# A nanobody against a DUF262 domain-containing protein

Target, a DUF262 domain-containing protein or one domain of it: MKEKAYCLDGYQRLAVAVVKQAVTDYEIALKKLKRNRKDIWASQMRNDCERFFEDEISMYTDIDGKAIMSAIKKRVGW

Starting nanobody: DVQLVESGGGSVQAGGSLRLSCAASGRISSLFAMAWFRQAPGKEREFVVAILLRSGTTSYADSVKGRFTISVDNAKDTVYLQMNSLKPEDTAVYYCAAIRSYNIFIGKIDYWGLGTQVTVSS

The two are predicted to dock like this:
Amino acid sequence: MKEKAYCLDGYQRLAVAVVKQAVTDYEIALKKLKRNRKDIWASQMRNDCERFFEDEISMYTDIDGKAIMSAIKKRVGW
Amino acid sequence: DVQLVESGGGSVQAGGSLRLSCAASGRISSLFAMAWFRQAPGKEREFVVAILLRSGTTSYADSVKGRFTISVDNAKDTVYLQMNSLKPEDTAVYYCAAIRSYNIFIGKIDYWGLGTQVTVSS
């Protein structure tokens, strides 16, 4: 039905954008922590992203959050 | 905590325009996202638009895309909703929401304004 299509498209597009932002934030945080392990902002951002991937991401996608974290860690050389 | 105050609601004829404002009591630059939701009488609160504050990425509900525009003034900690080509179906209480972390779903949002009424007459 038309109502379902409009609801799904709007919210699904937002959910995709949220996941992409979390991936970006996590990669940036890990890169900063490689250069300075005492970076307070990066440490807080890492913690927020890991909580999202471990505990919350299933609301947004079927992709395993631990798999996402492992891939990003590998890409950064963590 | 963030306090949100909406303004700019009112009554207009179909085809008209309104501009809503949402002033935040804290720095919106520390937030993940700001959003507008709306609730018509007898209906559930529904998503209208959101902006991810770090990237500027926006997402609009299909029913408002092309007619509504979200914008941000970081200096004033204020988010705007420009509503053009208004239709009777847009009649609702419009709520501003602030999102601290990646929780964009309505049941996970902790910071809401009190709402502002928008009424569009045919």

The site is mostly helical. Target residues Y11, L14, V18, F52, M59 and Y60 offer hydrophobic surface, while D9, R13, D25, D48 and E56 supply charges. The nanobody meets them with its three CDR loops and part of its framework. Numbering is sequential along each chain and follows no antibody scheme.

All structures here are predictions, and every outcome is computed from their interfaces, not measured. Each design is made from the best one so far, the incumbent, and compared with it.

## CDR3 and CDR1 at the hydrophobic surface

The first design changes F to Y at position 105 in CDR3, and the modelled interaction gets weaker. F105 rests against target M59, whereas the tyrosine lies against target Y11. Binder residues F47 and I104 both lose their contacts with Y11, so the new ring may be displacing useful neighbors.

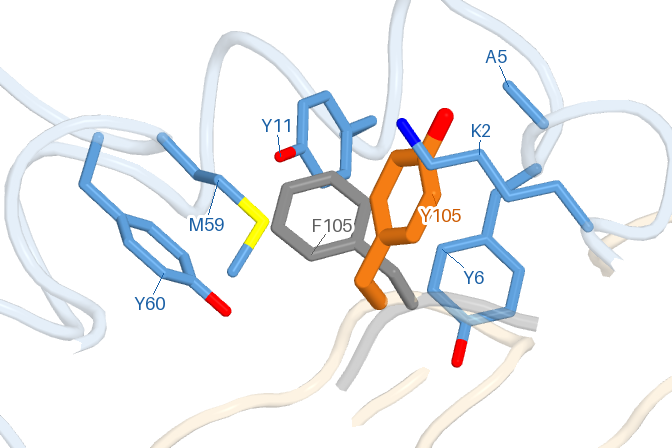
F to Y at position 105, with the old side chain gray, the new one orange, and target residues including Y11, M59 and Y60 blue. Throughout, dashed lines are the polar contacts of just the one model drawn; the discussion ignores those that don't recur across predictions.

Changing F to L at position 32 in CDR1 is predicted to be advantageous. Leucine touches target V18 and Q21, just as phenylalanine does. Elsewhere, binder S59 gains contact with target R13, and binder I104 with target A15, suggesting that the smaller side chain lets the surfaces settle together. This design becomes the incumbent.

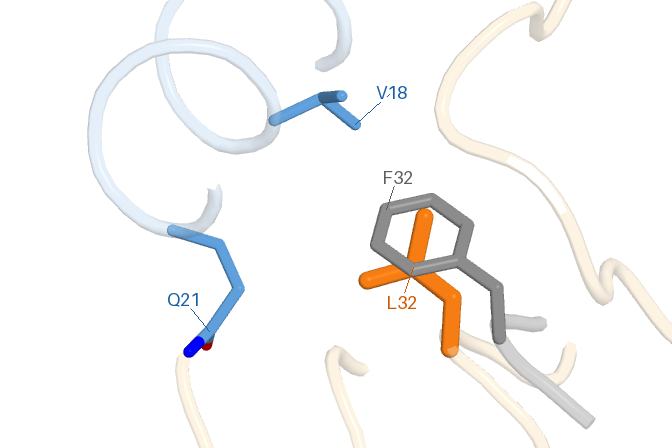
F to L at position 32, beside target V18 and Q21.

## Around position 102

The next design combines Y to N at position 102 with F to V at position 105. Predicted affinity is far lower, and no reliable binding arrangement emerges. In the incumbent, Y102 lies against target V18, A22, D25, D48, C49 and F52, hydrogen bonds to D25, and makes a backbone hydrogen bond to target Y60. Binder F105 covers target M59 and Y60. Both rings disappear together, so their contributions cannot be separated.

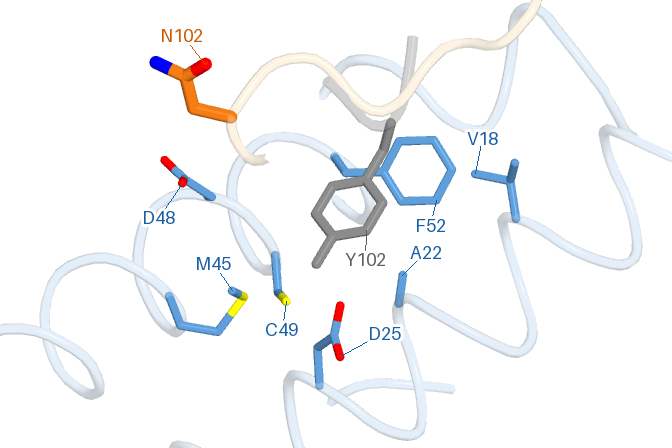
Y to N at position 102, overlaid on the incumbent's pose among target V18, A22, D25, D48 and F52.

With A to Q at position 50 and Y to H at position 102, the modelled interaction gets much weaker. The nanobody cannot be placed with confidence. Its small A50 sits against target L14, where glutamine may be too long and polar. Histidine keeps a ring at 102 but probably lacks tyrosine's reach toward target D25. Either mutation could be responsible.

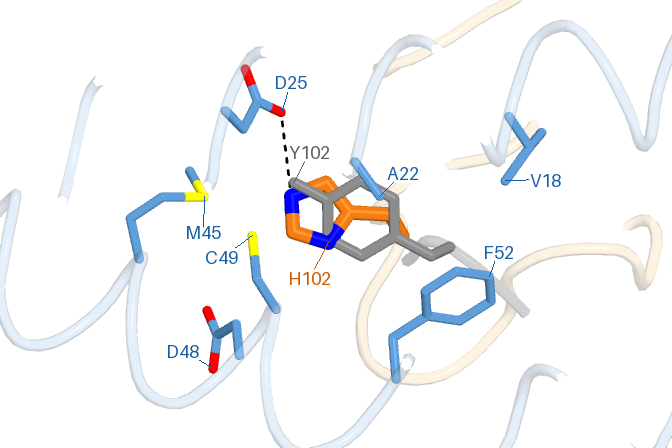
Y to H at position 102, with target V18, A22, D25, D48 and F52.

Pairing Y to R at position 102 with I to T at position 106 is computed to be strongly unfavorable. Arginine forms salt bridges with target D25 and D48 and still touches A22 and F52, but gives up V18 and C49. T106 contacts target Y60 in place of the earlier backbone hydrogen bond to target Y11. The nanobody shifts, and its F105 leaves target M59. The new charge pairs apparently cannot make up for the disturbed fit.

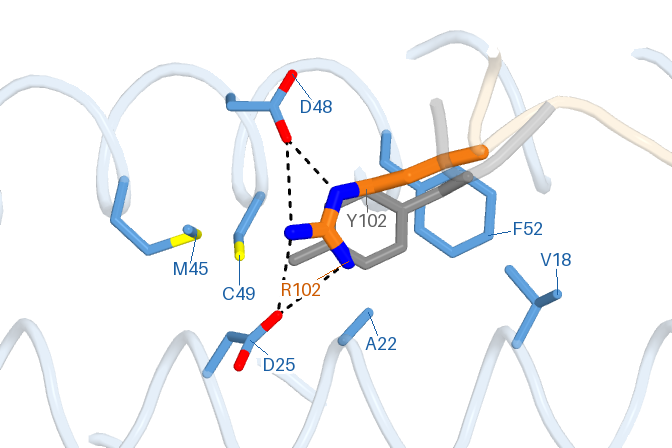
Y to R at position 102, among target A22, D25, D48, C49 and F52.

## CDR2 and CDR1 around target V18 and Q21

In CDR2, L to N at position 52 and R to E at position 54 are together predicted to be severely damaging. The incumbent's L52 covers target A17, V18 and Q21, and its R54 forms a salt bridge with target D25. The new complex is too uncertain to interpret, but an amide on largely nonpolar surface and an acid facing an acid are both plausible costs.

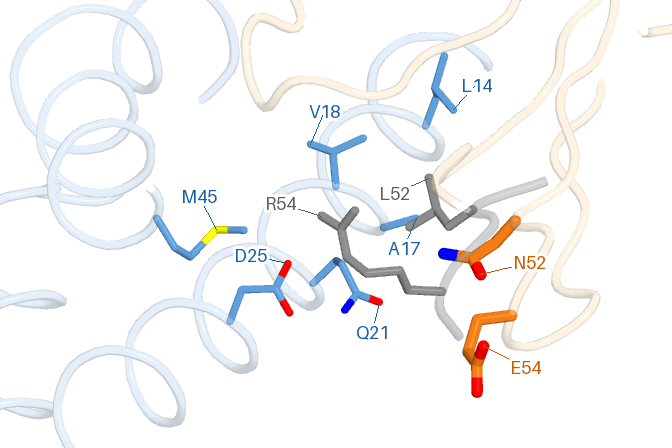
L to N at position 52 and R to E at position 54, near target A17, V18, Q21 and D25.

A single mutation, L to Y at position 32, makes predicted affinity much lower. Leucine fits against target V18 and Q21, while tyrosine yields no dependable pose. Phenylalanine does fit here in the starting design, so the added hydroxyl, with its extra length and need for a hydrogen-bond partner, may be the main difficulty.

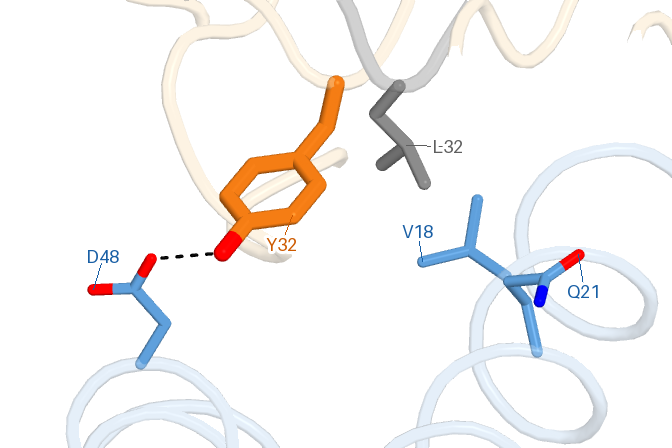
L to Y at position 32, with target V18, Q21 and D48.

Reverting L to F at position 32 while changing L to G at position 52 is computed to be highly unfavorable. How this design would sit on the target is unresolved. It restores the less favored ring beside target V18 and Q21, and glycine removes the side chain that covers target A17 and V18, which probably compounds the loss.

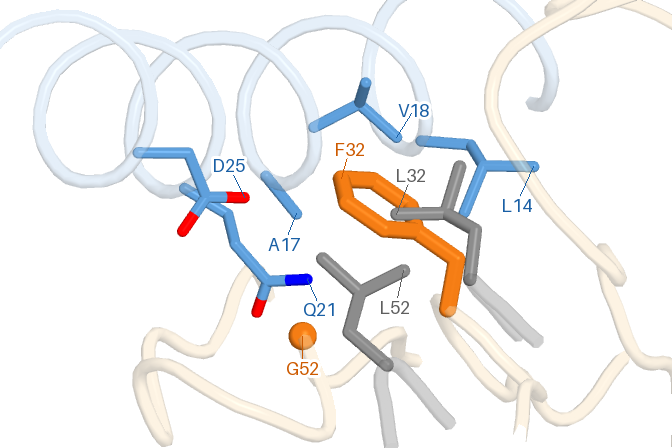
L to F at position 32 and L to G at position 52, near target L14, A17, V18 and Q21.

## CDR3 near target M59 and Y60, and the neighboring loops

When R to K at position 54 accompanies I to V at position 104, the modelled interaction gets weaker. Lysine preserves the salt bridge to target D25. Valine keeps its contacts with target Y60 and adds backbone hydrogen bonds to target Y11 and E56, but loses isoleucine's packing against L14, A15 and V18. Reduced hydrophobic burial is a reasonable explanation, although lysine may also contribute.

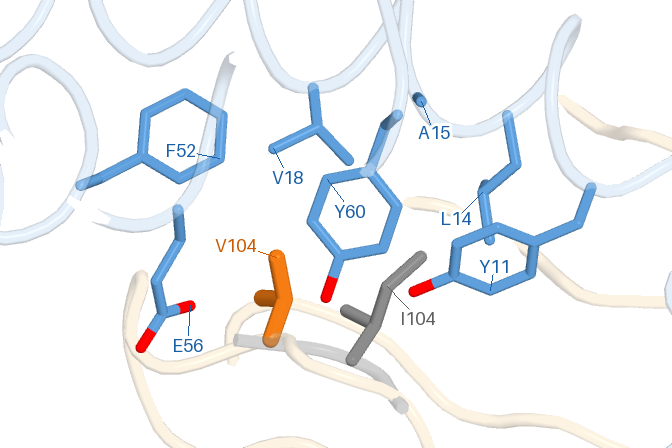
I to V at position 104, among target Y11, L14, A15, V18, E56 and Y60.

For S to L at position 55 with I to Q at position 106, predicted affinity is lower. Serine only grazes target Q21, whereas leucine lies against Q21 and T24. Position 106 trades its backbone hydrogen bond to target Y11 for contact with target M59, and binder F105 exchanges M59 for target A15. The CDR3 rearrangement may outweigh any benefit in CDR2.

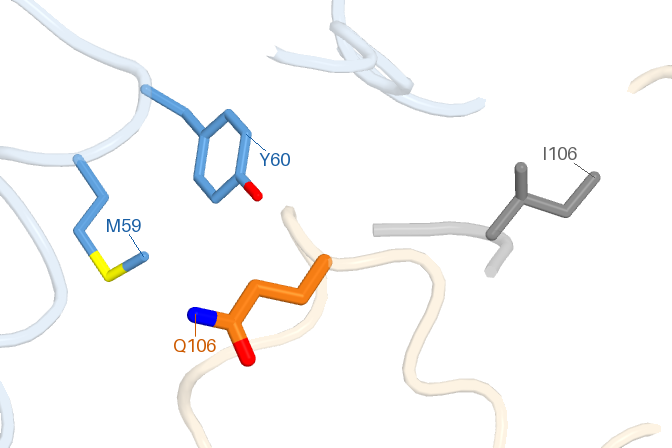
I to Q at position 106 beside target M59 and Y60, with the incumbent overlaid on the new pose.

A design carrying R to H at position 54 and F to W at position 105 is computed to be unfavorable. Histidine loses the salt bridge to target D25 and only brushes Q21. Tryptophan, despite its size, keeps target M59 but loses target Y60. Either loss could account for the result.

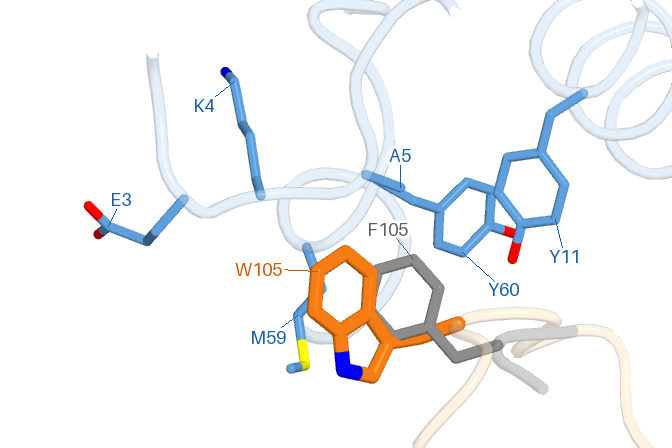
F to W at position 105, with target residues including Y11, M59 and Y60.

Combining L to Q at position 32 with I to V at position 104 is predicted to be damaging. Glutamine gives up leucine's packing and merely skims target Q21 and D25. Valine this time retains target L14, V18 and Y60 but loses A15. Binder Y102 also leaves V18, so poorer coverage of that target valine may matter more than the contacts gained nearby.

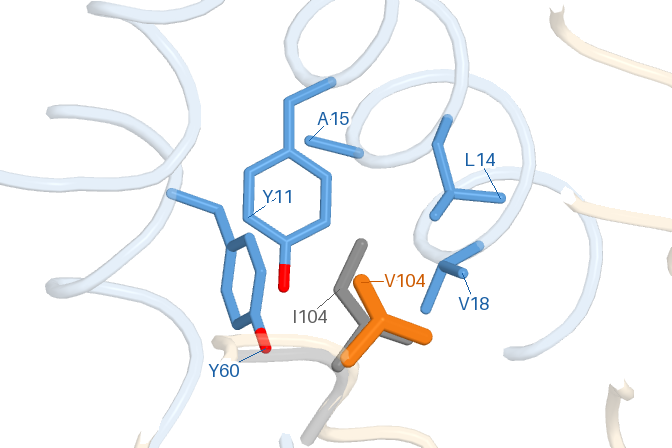
I to V at position 104, beside target L14, A15, V18 and Y60.

With F to A at position 105 and D to K at position 110, the modelled interaction gets stronger. Alanine still touches target Y60, binder K108 takes over target M59, and binder Y102 gains target Q21. Position 110 makes no lasting target contact as either residue. Removing the ring may let CDR3 settle better, or the charge reversal may act indirectly, but neither mutation is tested alone. Both are carried forward in the new incumbent.

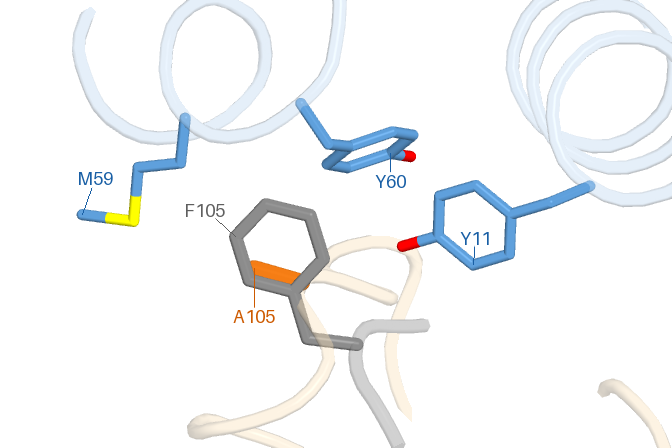
F to A at position 105, near target Y11, M59 and Y60.

## The loops along the target helix from Y11 to D25

Changing Y to L at position 102 and I to A at position 106 leaves predicted affinity far lower. No trustworthy pose is found. Leucine cannot reproduce tyrosine's side-chain hydrogen bond to target D25 or its broad aromatic face, and alanine offers less surface where I106 now leans on target Y11. Both losses may contribute.

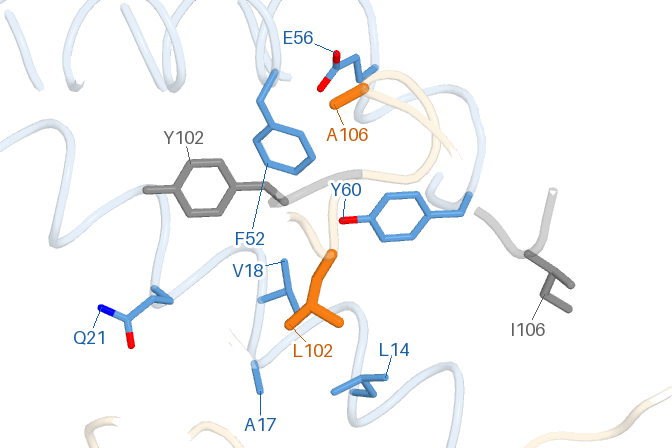
Y to L at position 102 and I to A at position 106, overlaid on the incumbent's pose with target V18, Q21, F52 and Y60.

On its own, I to P at position 106 is computed to be unfavorable. Proline scarcely reaches target Y11, which isoleucine packs against, and binder K108 loses target M59. A new contact between binder A61 and target D9 does not appear to compensate. Proline's constrained backbone may also alter the loop's shape.

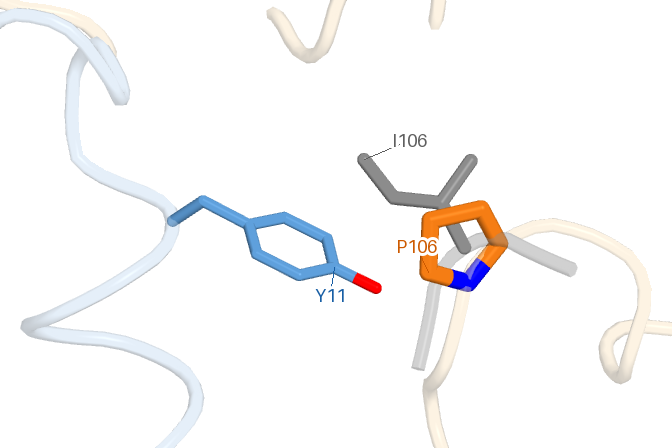
I to P at position 106, beside target Y11.

Shortening L to V at position 52 weakens the modelled interaction. Leucine sits against target A17 and V18, while valine makes only glancing contacts. Binder F37, R54 and T57 gain contacts, but F47 loses target L14, N103 loses target E56, and Y102 loses its backbone hydrogen bond to target Y60. Reach seems to matter here as well as hydrophobicity.

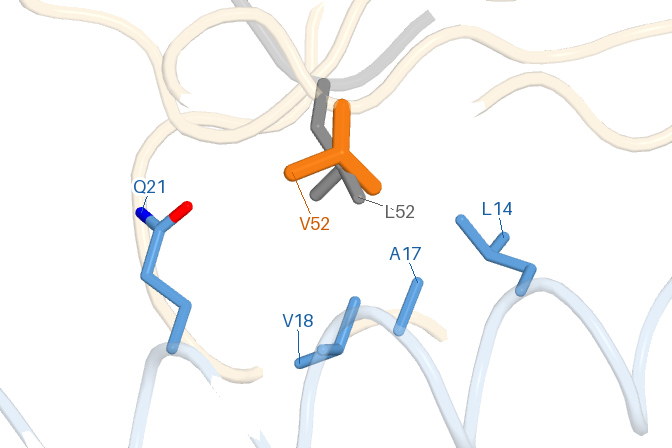
L to V at position 52, with target L14, A17, V18 and Q21.

Mutating L to P at position 32 is predicted to be very damaging. Leucine's contact with target V18 vanishes, and proline finds no stable partner. The nanobody moves, gaining CDR3 hydrogen bonds to target Y60 while its F47 and A50 come away from target L14. Proline may reshape CDR1 enough to unseat other parts of the interface.

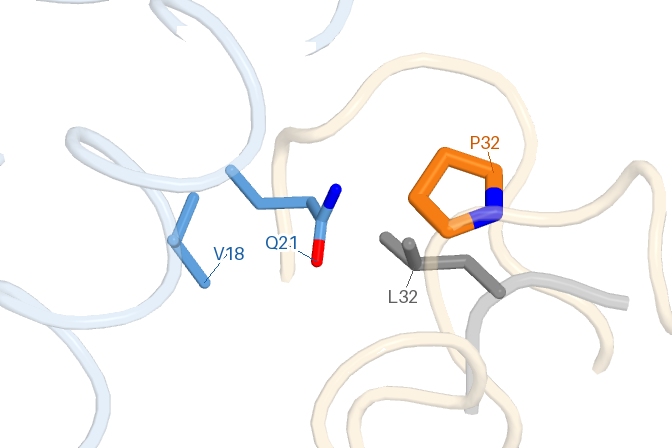
L to P at position 32, near target V18 and Q21.

## What this target wants from a binder

The best design carries F to L at position 32, F to A at position 105 and D to K at position 110. Its interface is confidently modelled, and its predicted affinity is far higher than that of the starting nanobody.

Final sequence: DVQLVESGGGSVQAGGSLRLSCAASGRISSLLAMAWFRQAPGKEREFVVAILLRSGTTSYADSVKGRFTISVDNAKDTVYLQMNSLKPEDTAVYYCAAIRSYNIAIGKIKYWGLGTQVTVSS

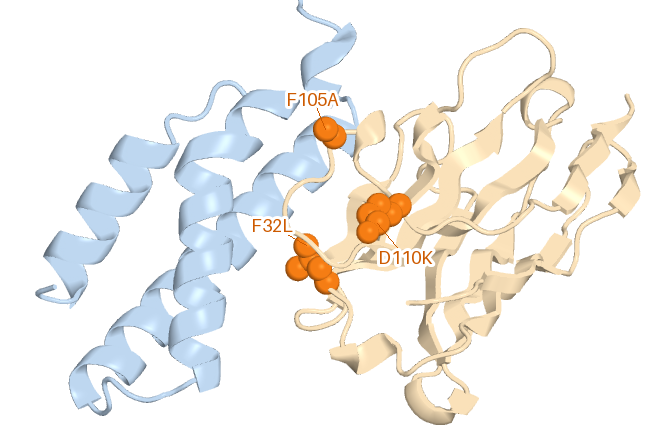
The final complex, with the target pale blue, the binder pale orange, and side chains that differ from the start shown as orange spheres.

The predictions favor well-fitted hydrophobic coverage of target Y11, L14, A15, A17 and V18. On the binder, that means leucine at 32 and 52 and isoleucine at 104 and 106, supported by F47 and A50. They also favor keeping Y102, which combines broad packing with a hydrogen bond to target D25, and R54, which forms a salt bridge with the same aspartate. Every design that replaces Y102 fares far worse, though positions 54, 102 and 104 change only alongside other mutations. A small residue at 105 suits the predicted interface, at least together with K110.

The predictions disfavor aromatic residues at 32, proline at 32 or 106, a shorter side chain at 52 and tyrosine at 105. Less directly, they argue against polar replacements on the hydrophobic surface and against losing the positive charge opposite target D25. New contacts elsewhere seldom appear to repay a loss of packing along this helix.